The surface to be covered here is a mixed one: greasy and aromatic side chains, a few positive charges, and a stretch of glycines with almost no side chain at all. It belongs to a diadenosine tetraphosphate hydrolase-like protein of the HIT family, from an unclassified member of Candidatus Dependentiae. HIT proteins are named for a histidine triad, a motif that typically helps them handle nucleotides.

Target sequence: MKRDLLYAPWRHDYINKNREDKDKNKMKNDCVFCHQLTLNQDAKYLILKRFDNCFVMMNMYPYNVGHLMILPNEHKGDIRNISKKTRAEIFEITSITTTVLENVLKAKGFNIGINMGIAGGGGIPSHLHVHVLPRWIGDTNFCETIGNVKILSSDIKKVYKLLRDEFNKI

Three helical stretches contribute to this surface: Asn29 to Gln36, Ala43 to Tyr45, and Ile156 to Tyr160. Between strands, a loop supplies Asn59, Met60, Tyr61, Pro62, Tyr63 and Asn64. Another loop brings Gly121, Gly122, Gly123 and Ile124, with His129 also in reach. Lys44 and Lys157 carry positive charge, while Met60, Tyr61 and Pro62 offer grease and aromatic rings.

The binder is a small helical protein of 67 residues.

Starting binder: MDPLDILREGERVMESGTPEEKRRWRKKVISFFISQGAPPRRIRAMSNEELLQLIKKTLKMLEDHLN

A model of the two together, with the target as the first chain:
């Protein structure tokens, strides 16, 4: 009764459209992460290190200096569908990643999370990505402060090199 | 979905695209940036023109990184 009374036509269109988009994201060829992983252009796509079952990359959003992502090599969006071995590796690499960020960028804390499923709000829910966001004391405007100081592409080039060199010691 | 392809499509649809083409492009660029860690509320609040400038800024940053 209440469901019927509150029904709106746009809900059907929204649900069907999201299902259609989810199906397209399930295709490996449409996944930005799978595409980047298959190309041998790690510097172009900011991939820092490839491990046995996962990889680490910098993000391309210009205001998130030091925001790293850890992804399984497999095109799987649900953590329950990823093998125990791969899940364990991802969590170990997450731990290592925080140490790298502390050593290279002097991070004092971290926000770590996964936006899983359509309702989780991730941009590509069909391919799991663990976000590791470094934090500094007093940094509520860190991304804006970095942009306001005009940290140019040379800064991201330097940051990429420093992080890659540190990951290469692993 | 290469960010260069997103920029090229955005420039075309902003100049001469239908409303449906603009909506499709908007979904692509928002999905791209959320996958890159952009805060969903902030990116979804941006206008199409702001999103176009953001993808231009991103590509400039990547070009400078590679050179």
């Amino acid at each position: 009764m209440k469901r019927d009374l509150l029904y709106a036509p746009w809900r059907h269109d929204y649900i069907n459209k999201n299902r259609e988009d989810k199906d397209k994201n399930k295709m490996k060829n449409d996944c930005v992460f799978c595409h980047q992983l298959t190309l041998n252009q790690d510097a172009k796509y900011l991939i820092l290190k490839r491990f046995d079952n996962c990889f680490v990359m910098m993000n391309m959003y210009p205001y998130n200096v030091g925001h790293l992502m850890i992804l399984p090599n497999e095109h799987k969006g649900d953590i329950r569908n990823i093998s125990k071995k791969t899940r364990a590796e991802i969590f170990e690499i997450t731990s290592i990643t925080t140490t790298v960020l502390e050593n290279v960028l002097k991070a004092k804390g971290f926000n770590i999370g996964i936006n899983m499923g359509i309702a989780g709000g991730g941009g590509i829910p069909s391919h799991l990505h663990v976000h590791v966001l470094p934090r500094w004391i007093g940094d509520t405007n860190f991304c804006e402060t970095i942009g306001n100081v005009k940290i140019l592409s040379s800064d991201i080039k330097k940051v990429y090199k420093l992080l890659r060199d540190e990951f290469n010691k692993i | 979905m290469d960010p260069l392809d997103i920029l090229r499509e955005g420039e075309r649809v902003m100049e001469s695209g239908t409303p449906e083409e603009k909506r499709r492009w908007r979904k692509k660029v928002i999905s791209f940036f959320i996958s890159q860690g952009a805060p969903p509320r902030r990116i979804r609040a941006m206008s199409n023109e702001e999103l176009l400038q953001l993808i231009k800024k991103t590509l400039k940053m990547l070009e400078d990184h590679l050179n």

Structures and binding effects alike are computed here; nothing has been measured. The model finds no trustworthy placement of the starting binder on the target, so the contacts of its residues are unknown. Each variant below is compared with the working design, the best one so far.

### Q36I + D64F

Gln36 lies in the binder's second helix and Asp64 in its fourth. What either touches in the working design cannot be read. The first change swaps a polar side chain for a greasy one; the second swaps an acid for a bulky aromatic.

By the model, this variant is less likely to bind, and the working design stays as it is. The variant has no reliable placement either. Losing two polar groups may be the cost, but the pair cannot be separated.

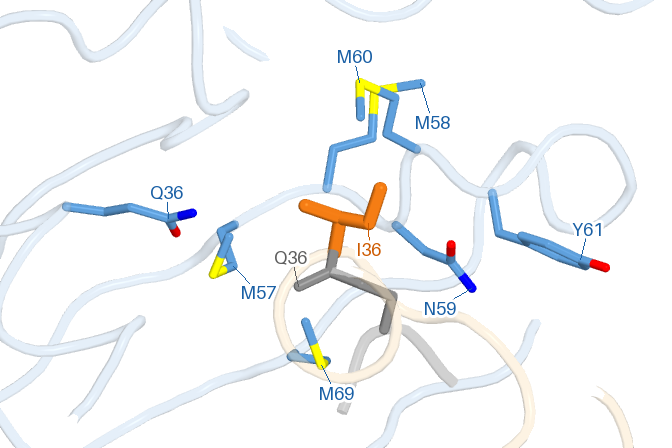
Close-up of Q36I, with the old side chain in gray, the new one in orange and target residues, including Asn59, Met60 and Tyr61, in blue. Only one of the repeated predictions is pictured each time, with dashes for its possible hydrogen bonds; the text follows the consensus of the predictions, so the two can differ.

### M61Q + H65M

Both positions are in the binder's fourth helix, one turn apart, with unknown contacts. Met61 becomes polar glutamine, while His65 becomes greasy methionine, so the two changes roughly trade character.

The result is a poorer predicted binder, and neither change is kept. With no dependable pose, the contacts explain nothing. One inference is that the order of greasy and polar groups along this helix matters, not just their number.

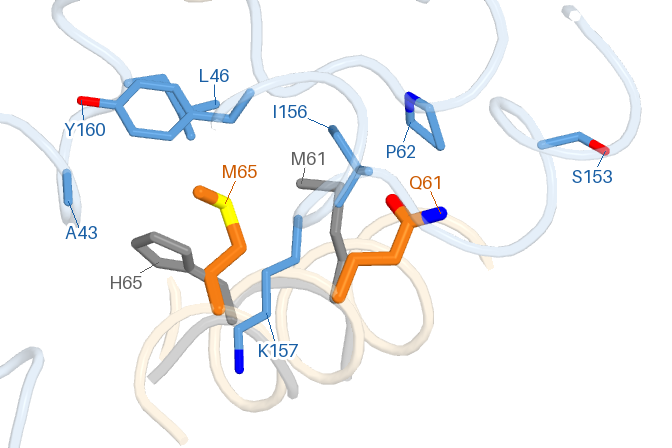
Close-up of M61Q and H65M, with the old binder laid onto the new pose and target residues Ala43, Leu46, Pro62, Ile156, Lys157 and Tyr160 drawn.

### F33L + Q36E

These two sit on the second helix. The binder's Phe33 gives up its aromatic ring for a smaller greasy side chain, and the binder's Gln36 gains a negative charge at nearly the same size. Their partners on the target are still unresolved.

Predicted binding is weaker, so the working design is unchanged. No new contacts can be trusted. The missing ring and the added charge are both plausible causes, and this variant does not tell them apart.

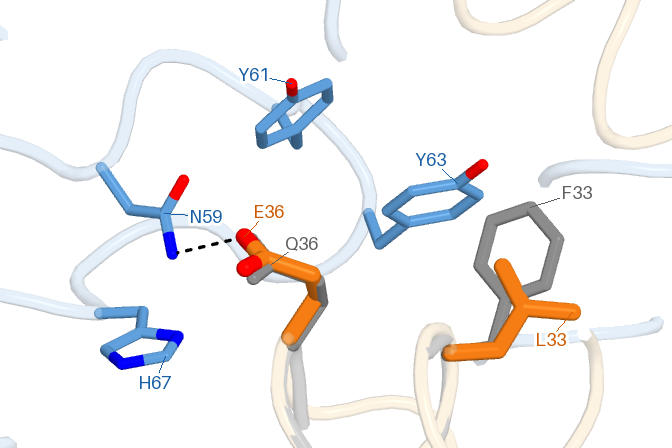
Close-up of F33L and Q36E, with the old binder laid onto the new pose and target residues Asn59, Tyr61, Tyr63 and His67 drawn.

### F32Y + F33Y

Here two neighboring phenylalanines on the second helix both become tyrosine. The rings stay and each gains a hydroxyl. What the original rings touch is not known.

The pair is predicted to be harmful, and both phenylalanines stay. Again the pose is too uncertain to read. A likely reason is that a polar hydroxyl is costly if either ring sits in a greasy setting.

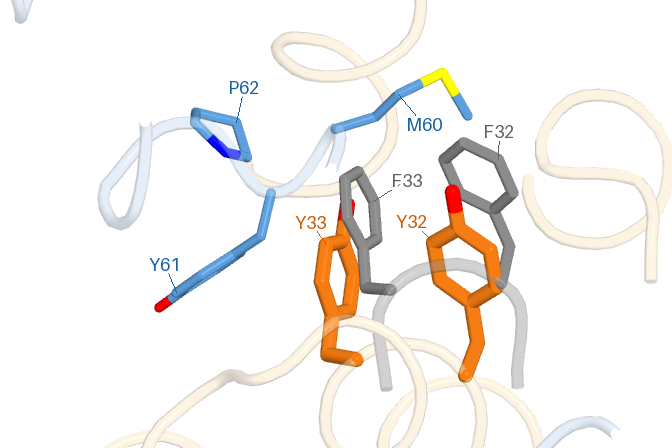
Close-up of F32Y and F33Y, with target residues Met60, Tyr61 and Pro62 drawn.

### I34S

Ile34 follows those phenylalanines on the second helix, and its contacts are equally unclear. Serine is much smaller and polar, so this change removes most of the greasy surface at the position.

Predicted binding hardly moves, and the working design keeps isoleucine. No contacts emerge for Ser34. The inference is modest: this position does not seem to lean heavily on a large greasy side chain.

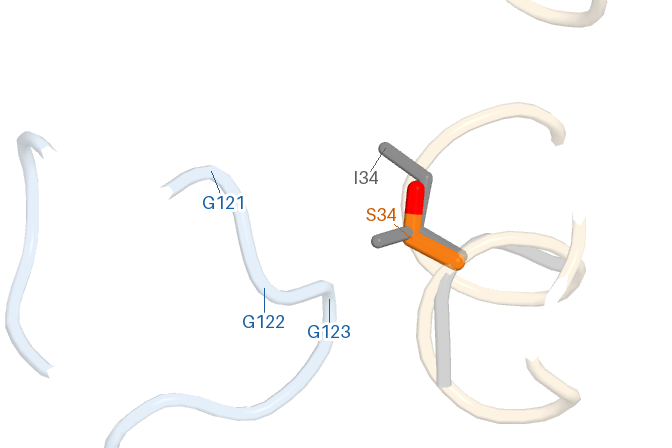
Close-up of I34S, with target residues Gly121, Gly122 and Gly123 drawn.

### L62M

Leu62 is in the fourth helix, with no readable partner on the target. Methionine is about as large and as greasy, but unbranched and more flexible.

Even so, the model rates this variant less likely to bind, and leucine stays. Neither version has a placement that can be relied on, so the contacts do not explain the loss. The shape of the side chain may matter here as well as its greasiness.

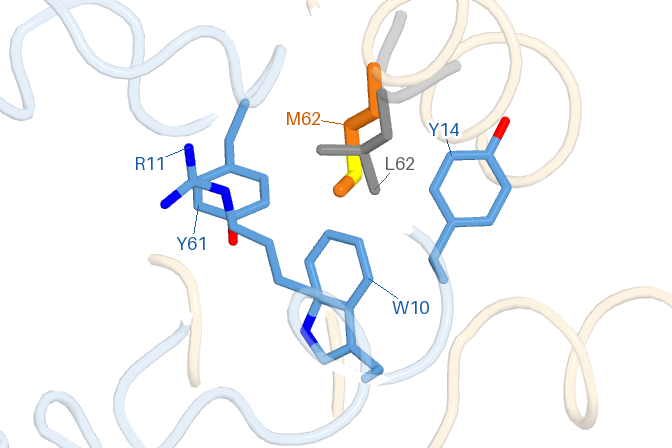
Close-up of L62M, with the old binder laid onto the new pose and target residues Trp10, Arg11, Tyr14 and Tyr61 drawn.

### N67W

Asn67 is the last residue of the binder, in the loop after the fourth helix. Its contacts are undetermined. Tryptophan puts a very large aromatic group where a small polar one was.

This is a predicted loss, and Asn67 is retained. Trp67 has no dependable position on the target. Its bulk may be hard to accommodate, though the model gives no contact to support that.

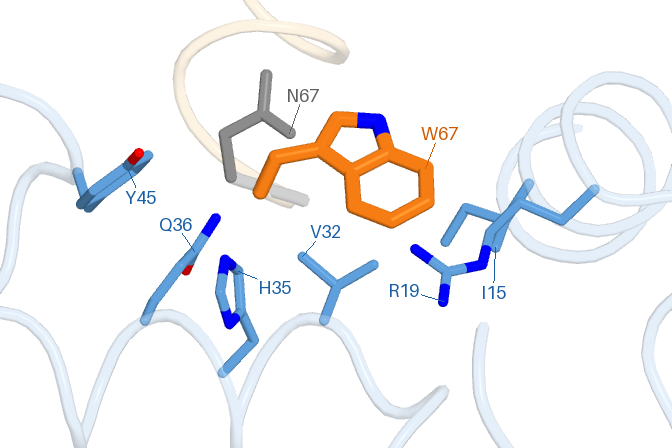
Close-up of N67W, with the old binder laid onto the new pose and target residues including Val32, His35, Gln36 and Tyr45 drawn.

### L4F

Leu4 is in the first helix, near the start of the chain, and what it touches is unknown. Phenylalanine keeps the position greasy but makes it larger and aromatic.

The variant is a better predicted binder, and L4F is carried forward into the working design. Now a contact can be read: Phe4 lies against the target's Lys44. The likely reason is that a broad ring offers more surface to the long lysine side chain than leucine does.

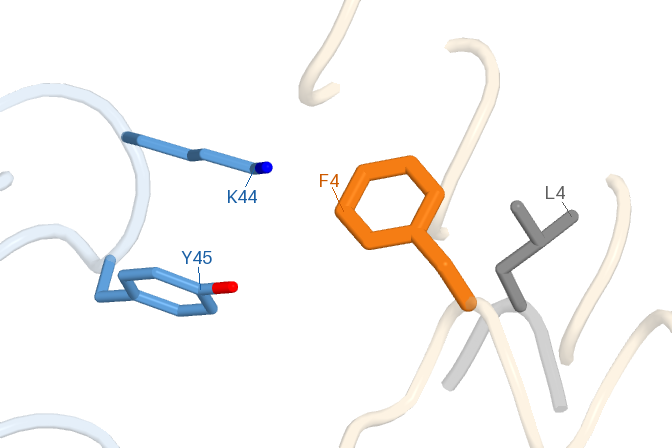
Close-up of L4F, with target residues Lys44 and Tyr45 drawn.

### S35K + A38G

With contacts now visible, Ser35 at the end of the second helix rests against the target's Phe33, Gly123 and Ile124. Ala38, in the loop that follows, rests against Tyr61. Lysine adds length and positive charge at the first; glycine removes the small side chain from the second.

The predicted loss is large, and both old residues stay. The readable pose disappears, taking these contacts with it. A long, charged side chain probably suits the greasy Phe33 and Ile124 poorly, but the glycine may share the blame.

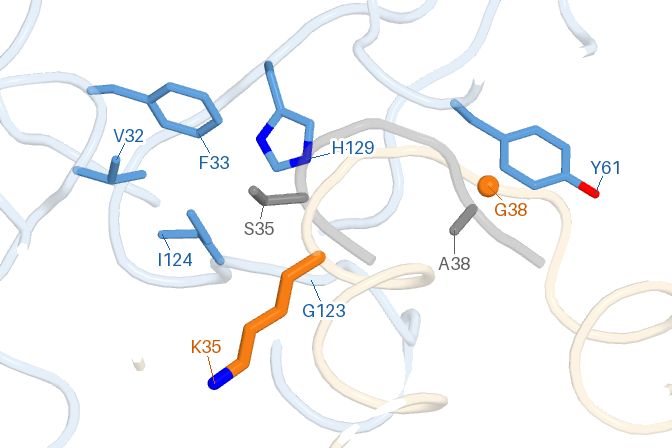
Close-up of S35K and A38G, with target residues including Phe33, Tyr61, Gly123 and Ile124 drawn.

### K57E

Lys57, in the fourth helix, hydrogen-bonds to the target's Tyr63 and packs against it. Glutamate keeps a polar side chain of somewhat shorter length, but reverses its charge.

Against this working design, the variant is less likely to bind, by the model, so lysine stays. Glu57 has no confident placement. The lost Tyr63 contacts may be part of the cost, but without a pose the reason stays open.

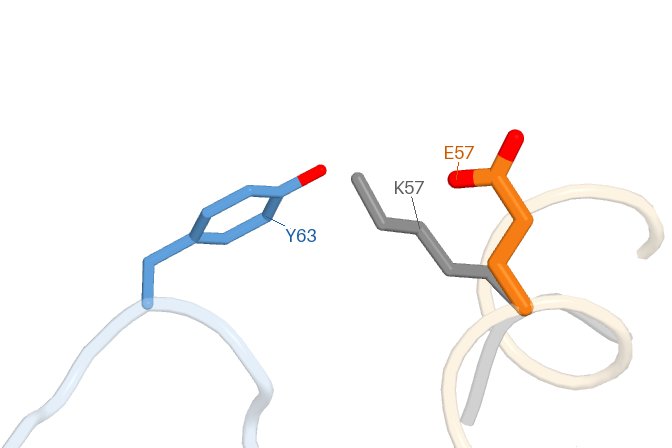
Close-up of K57E, with the variant laid onto the earlier design's pose and target residue Tyr63 drawn.

### K28R + I34L

Both changes are in the second helix and both are conservative. Lys28 has no steady contact with the target, and arginine keeps its positive charge. Ile34 packs against Gly122 and Gly123, and leucine keeps its size and greasiness.

Together they bring a predicted gain, and both are carried forward. Arg28 still has no steady partner, while Leu34 keeps only Gly123. Elsewhere, the binder's Pro3 now packs against the target's Gln36 and Met60, while Thr58 loses Met60 and Leu66 loses Ala43. This mixed exchange does not explain the gain, nor does it show which change matters.

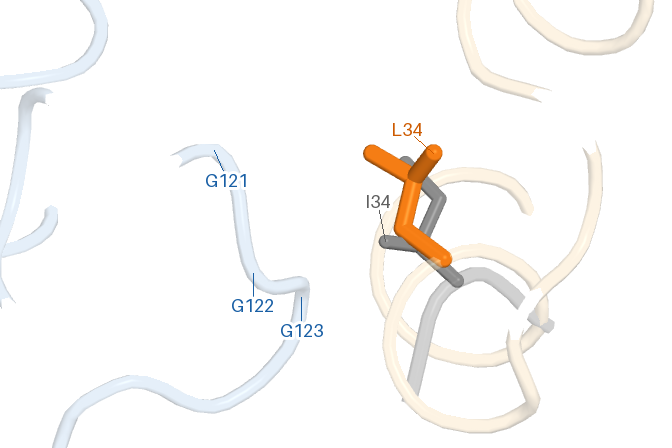
Close-up of I34L, with target residues Gly121, Gly122 and Gly123 drawn.

### F4E + S35A

Phe4 packs against Lys44 and Tyr45, and Ser35 against the target's Phe33 and Ile124. Glutamate replaces the ring with a negative charge; alanine simply drops the serine's hydroxyl.

Predicted binding is far weaker, and the working design keeps both residues. Glu4 does form a salt bridge with Lys44, and Ala35 keeps its packing while adding a backbone-to-backbone hydrogen bond with Gly122. Leu66 also regains Ala43. Yet Met1 loses Val32, Asp2 loses its packing on His35, and Pro3 loses the target's Gln36. The likely inference is that one charge pair does not make up for the lost greasy contact, though the changes were tested together.

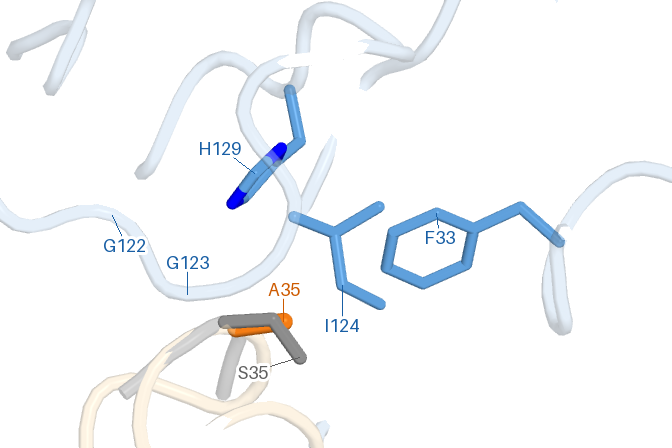
Close-up of S35A, with target residues Phe33, Gly122, Gly123, Ile124 and His129 drawn.

### W25K

Trp25 is in the second helix but has no steady contact with the target. Lysine replaces its large aromatic side chain with a flexible, positively charged one.

The model predicts a gain, and W25K joins the working design. Lys25 touches nothing on the target either. Asp2 gains a hydrogen bond to His35, while Met1 loses its packing on Val32. Those distant shifts do not clearly account for the result; if position 25 faces water, a charged side chain may simply suit it better than a greasy one.

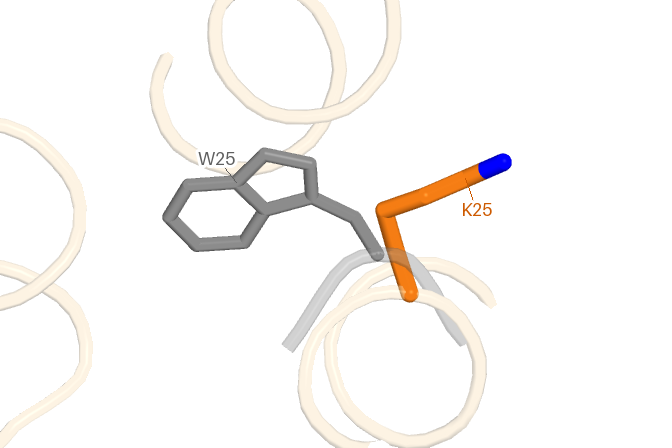
Close-up of W25K, where no target residue is close enough to be drawn.

### D2H + P40R

Asp2, in the loop at the start of the chain, hydrogen-bonds to His35 and Tyr45 and packs against both. Pro40, at the third helix, has no steady contact. Histidine removes the acid at position 2, and arginine brings a long positive side chain to position 40.

The model puts this variant far behind, so neither change is kept. His2 still packs on His35 and Tyr45 but has lost the hydrogen bonds. Arg40 packs on Gly121, and Ser35 gains a backbone-to-backbone hydrogen bond with Gly122. Losing the acid's polar contacts is a likely cost, though P40R may contribute.

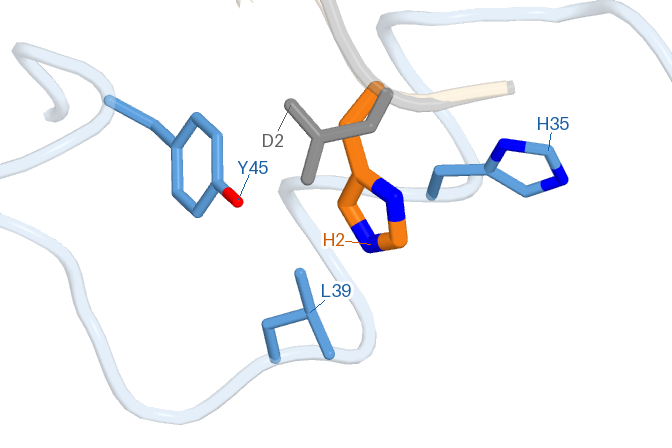
Close-up of D2H, with target residues His35, Leu39 and Tyr45 drawn.

### S16N + K57E

Ser16 is in the loop after the first helix, without a steady target contact; asparagine is slightly larger and still polar. Lys57 now packs against Pro62 and Tyr63, and glutamate again reverses its charge.

Predicted binding is about level, and the working design does not change. Asn16 finds no partner. Glu57 hydrogen-bonds to Tyr63 and packs on it, but gives up Pro62. The binder's Gln36 loses its packing on Asn59, and Gly37 its backbone hydrogen bond to Asn64. The new polar link to Tyr63 may offset some of these losses.

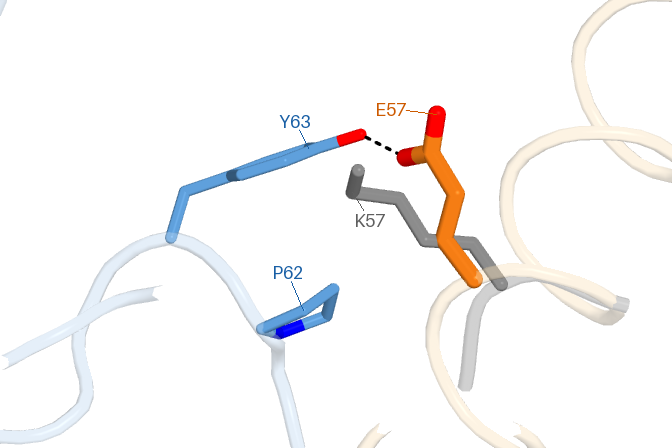
Close-up of K57E, made together with S16N, with target residues Pro62 and Tyr63 drawn.

### K57E on its own

This variant makes the same change at position 57 without S16N. The starting point is the same: Lys57 packs against Pro62 and Tyr63.

It is predicted to be harmless, no better and no worse, so lysine stays. Glu57 hydrogen-bonds to Tyr63 but no longer packs on either residue. Either charge seems workable here, probably because both side chains are polar enough to pair with a tyrosine. The earlier loss from K57E came in a working design without K28R, I34L and W25K, so the surroundings may matter.

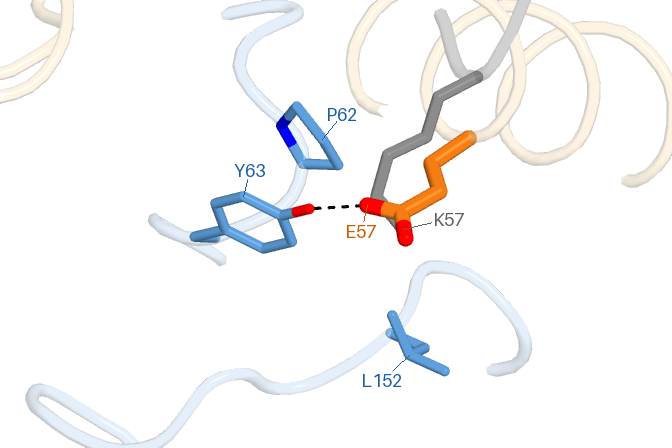
Close-up of K57E as a single change, with target residues Pro62, Tyr63 and Leu152 drawn.

### S35D + R42K

Ser35 packs against the target's Phe33 and Ile124, while Arg42, in the third helix, only grazes Tyr61. Aspartate is a little larger than serine and negatively charged; lysine preserves the positive charge at position 42.

The model sees no real difference, and the working design stands. Asp35 keeps Phe33, loses Ile124 and makes a backbone hydrogen bond to His129. Lys42 makes only slight contact with Tyr61 and Glu144. Aspartate's small size may be why it is tolerated.

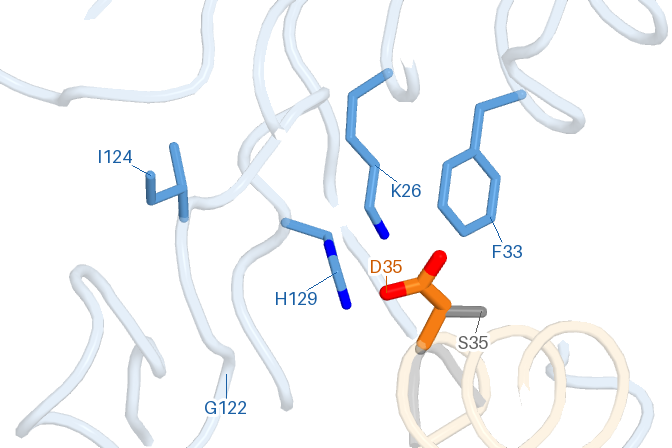
Close-up of S35D, with target residues Lys26, Phe33, Gly122, Ile124 and His129 drawn.

### E11A

Glu11, in the first helix, has no steady contact with the target. Alanine removes its charge and most of its side chain.

Predicted binding stays much the same, and glutamate is kept. Ala11 also touches nothing, although Asp2 loses its hydrogen bond to His35. With no direct contact at position 11, there is probably little for this change to disturb.

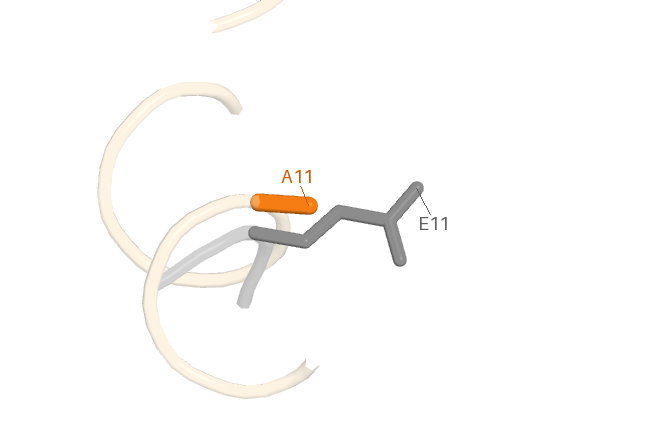
Close-up of E11A, where no target residue is close enough to be drawn.

### The final design

The last working design is the overall best. It carries L4F, K28R, I34L and W25K, and is predicted to bind far better than the starting binder.

Final binder: MDPFDILREGERVMESGTPEEKRRKRKRVISFFLSQGAPPRRIRAMSNEELLQLIKKTLKMLEDHLN

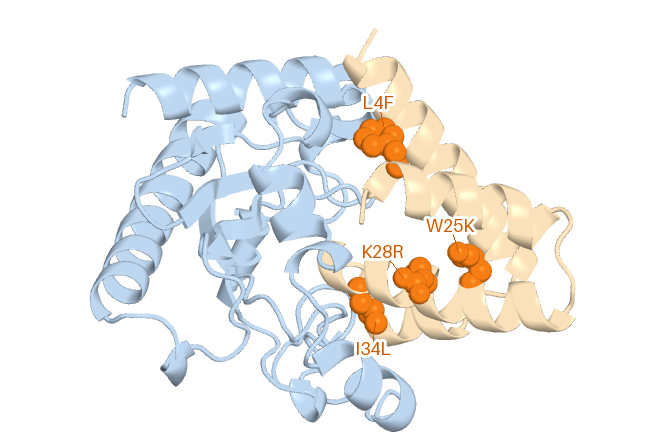
The whole final complex, with the target in pale blue, the binder in pale orange and the side chains that differ from the start as orange spheres.

### What this target wants from a binder

The predictions favor a greasy, partly aromatic core with polar groups at chosen points. At position 4, phenylalanine does better than leucine and packs on Lys44 and Tyr45. Glutamate there goes with a large loss, though S35A came with it. Beside it, Asp2 hydrogen-bonds to His35 and Tyr45; an acid looks preferable to histidine, with the doubt that P40R was present.

In the second helix, Phe32 packs on Met60 and Phe33 on Tyr61. Plain phenylalanine is favored at this pair, since adding both hydroxyls costs binding in the model. The binder's Gln36 packs on Asn59 and Met60, and its side chain hydrogen-bonds to the backbone of Met60. Both replacements, greasy and acidic, came with losses, but never alone. Position 34, near Gly123, is forgiving. Position 35 appears to want something small: serine and aspartate fare alike, while lysine, tested with A38G, goes with a large loss.

In the fourth helix, Met61 and Leu62 supply grease around Met60, and Leu62 is preferred even to methionine. His65 hydrogen-bonds to the backbone of Ala43; replacing it along with Met61 is unfavorable. Position 57 needs a polar side chain that can meet Tyr63, with lysine the steadier choice. At the chain's end, Asn67 makes a backbone hydrogen bond to Lys157, and tryptophan there is best avoided.

Away from the target, lysine is favored over tryptophan at position 25, a reminder that residues without contacts can still shift a prediction. Overall, the model favors keeping the aromatic and greasy contacts, placing polar groups where they have partners, and avoiding bulk or charge in tight, greasy spots.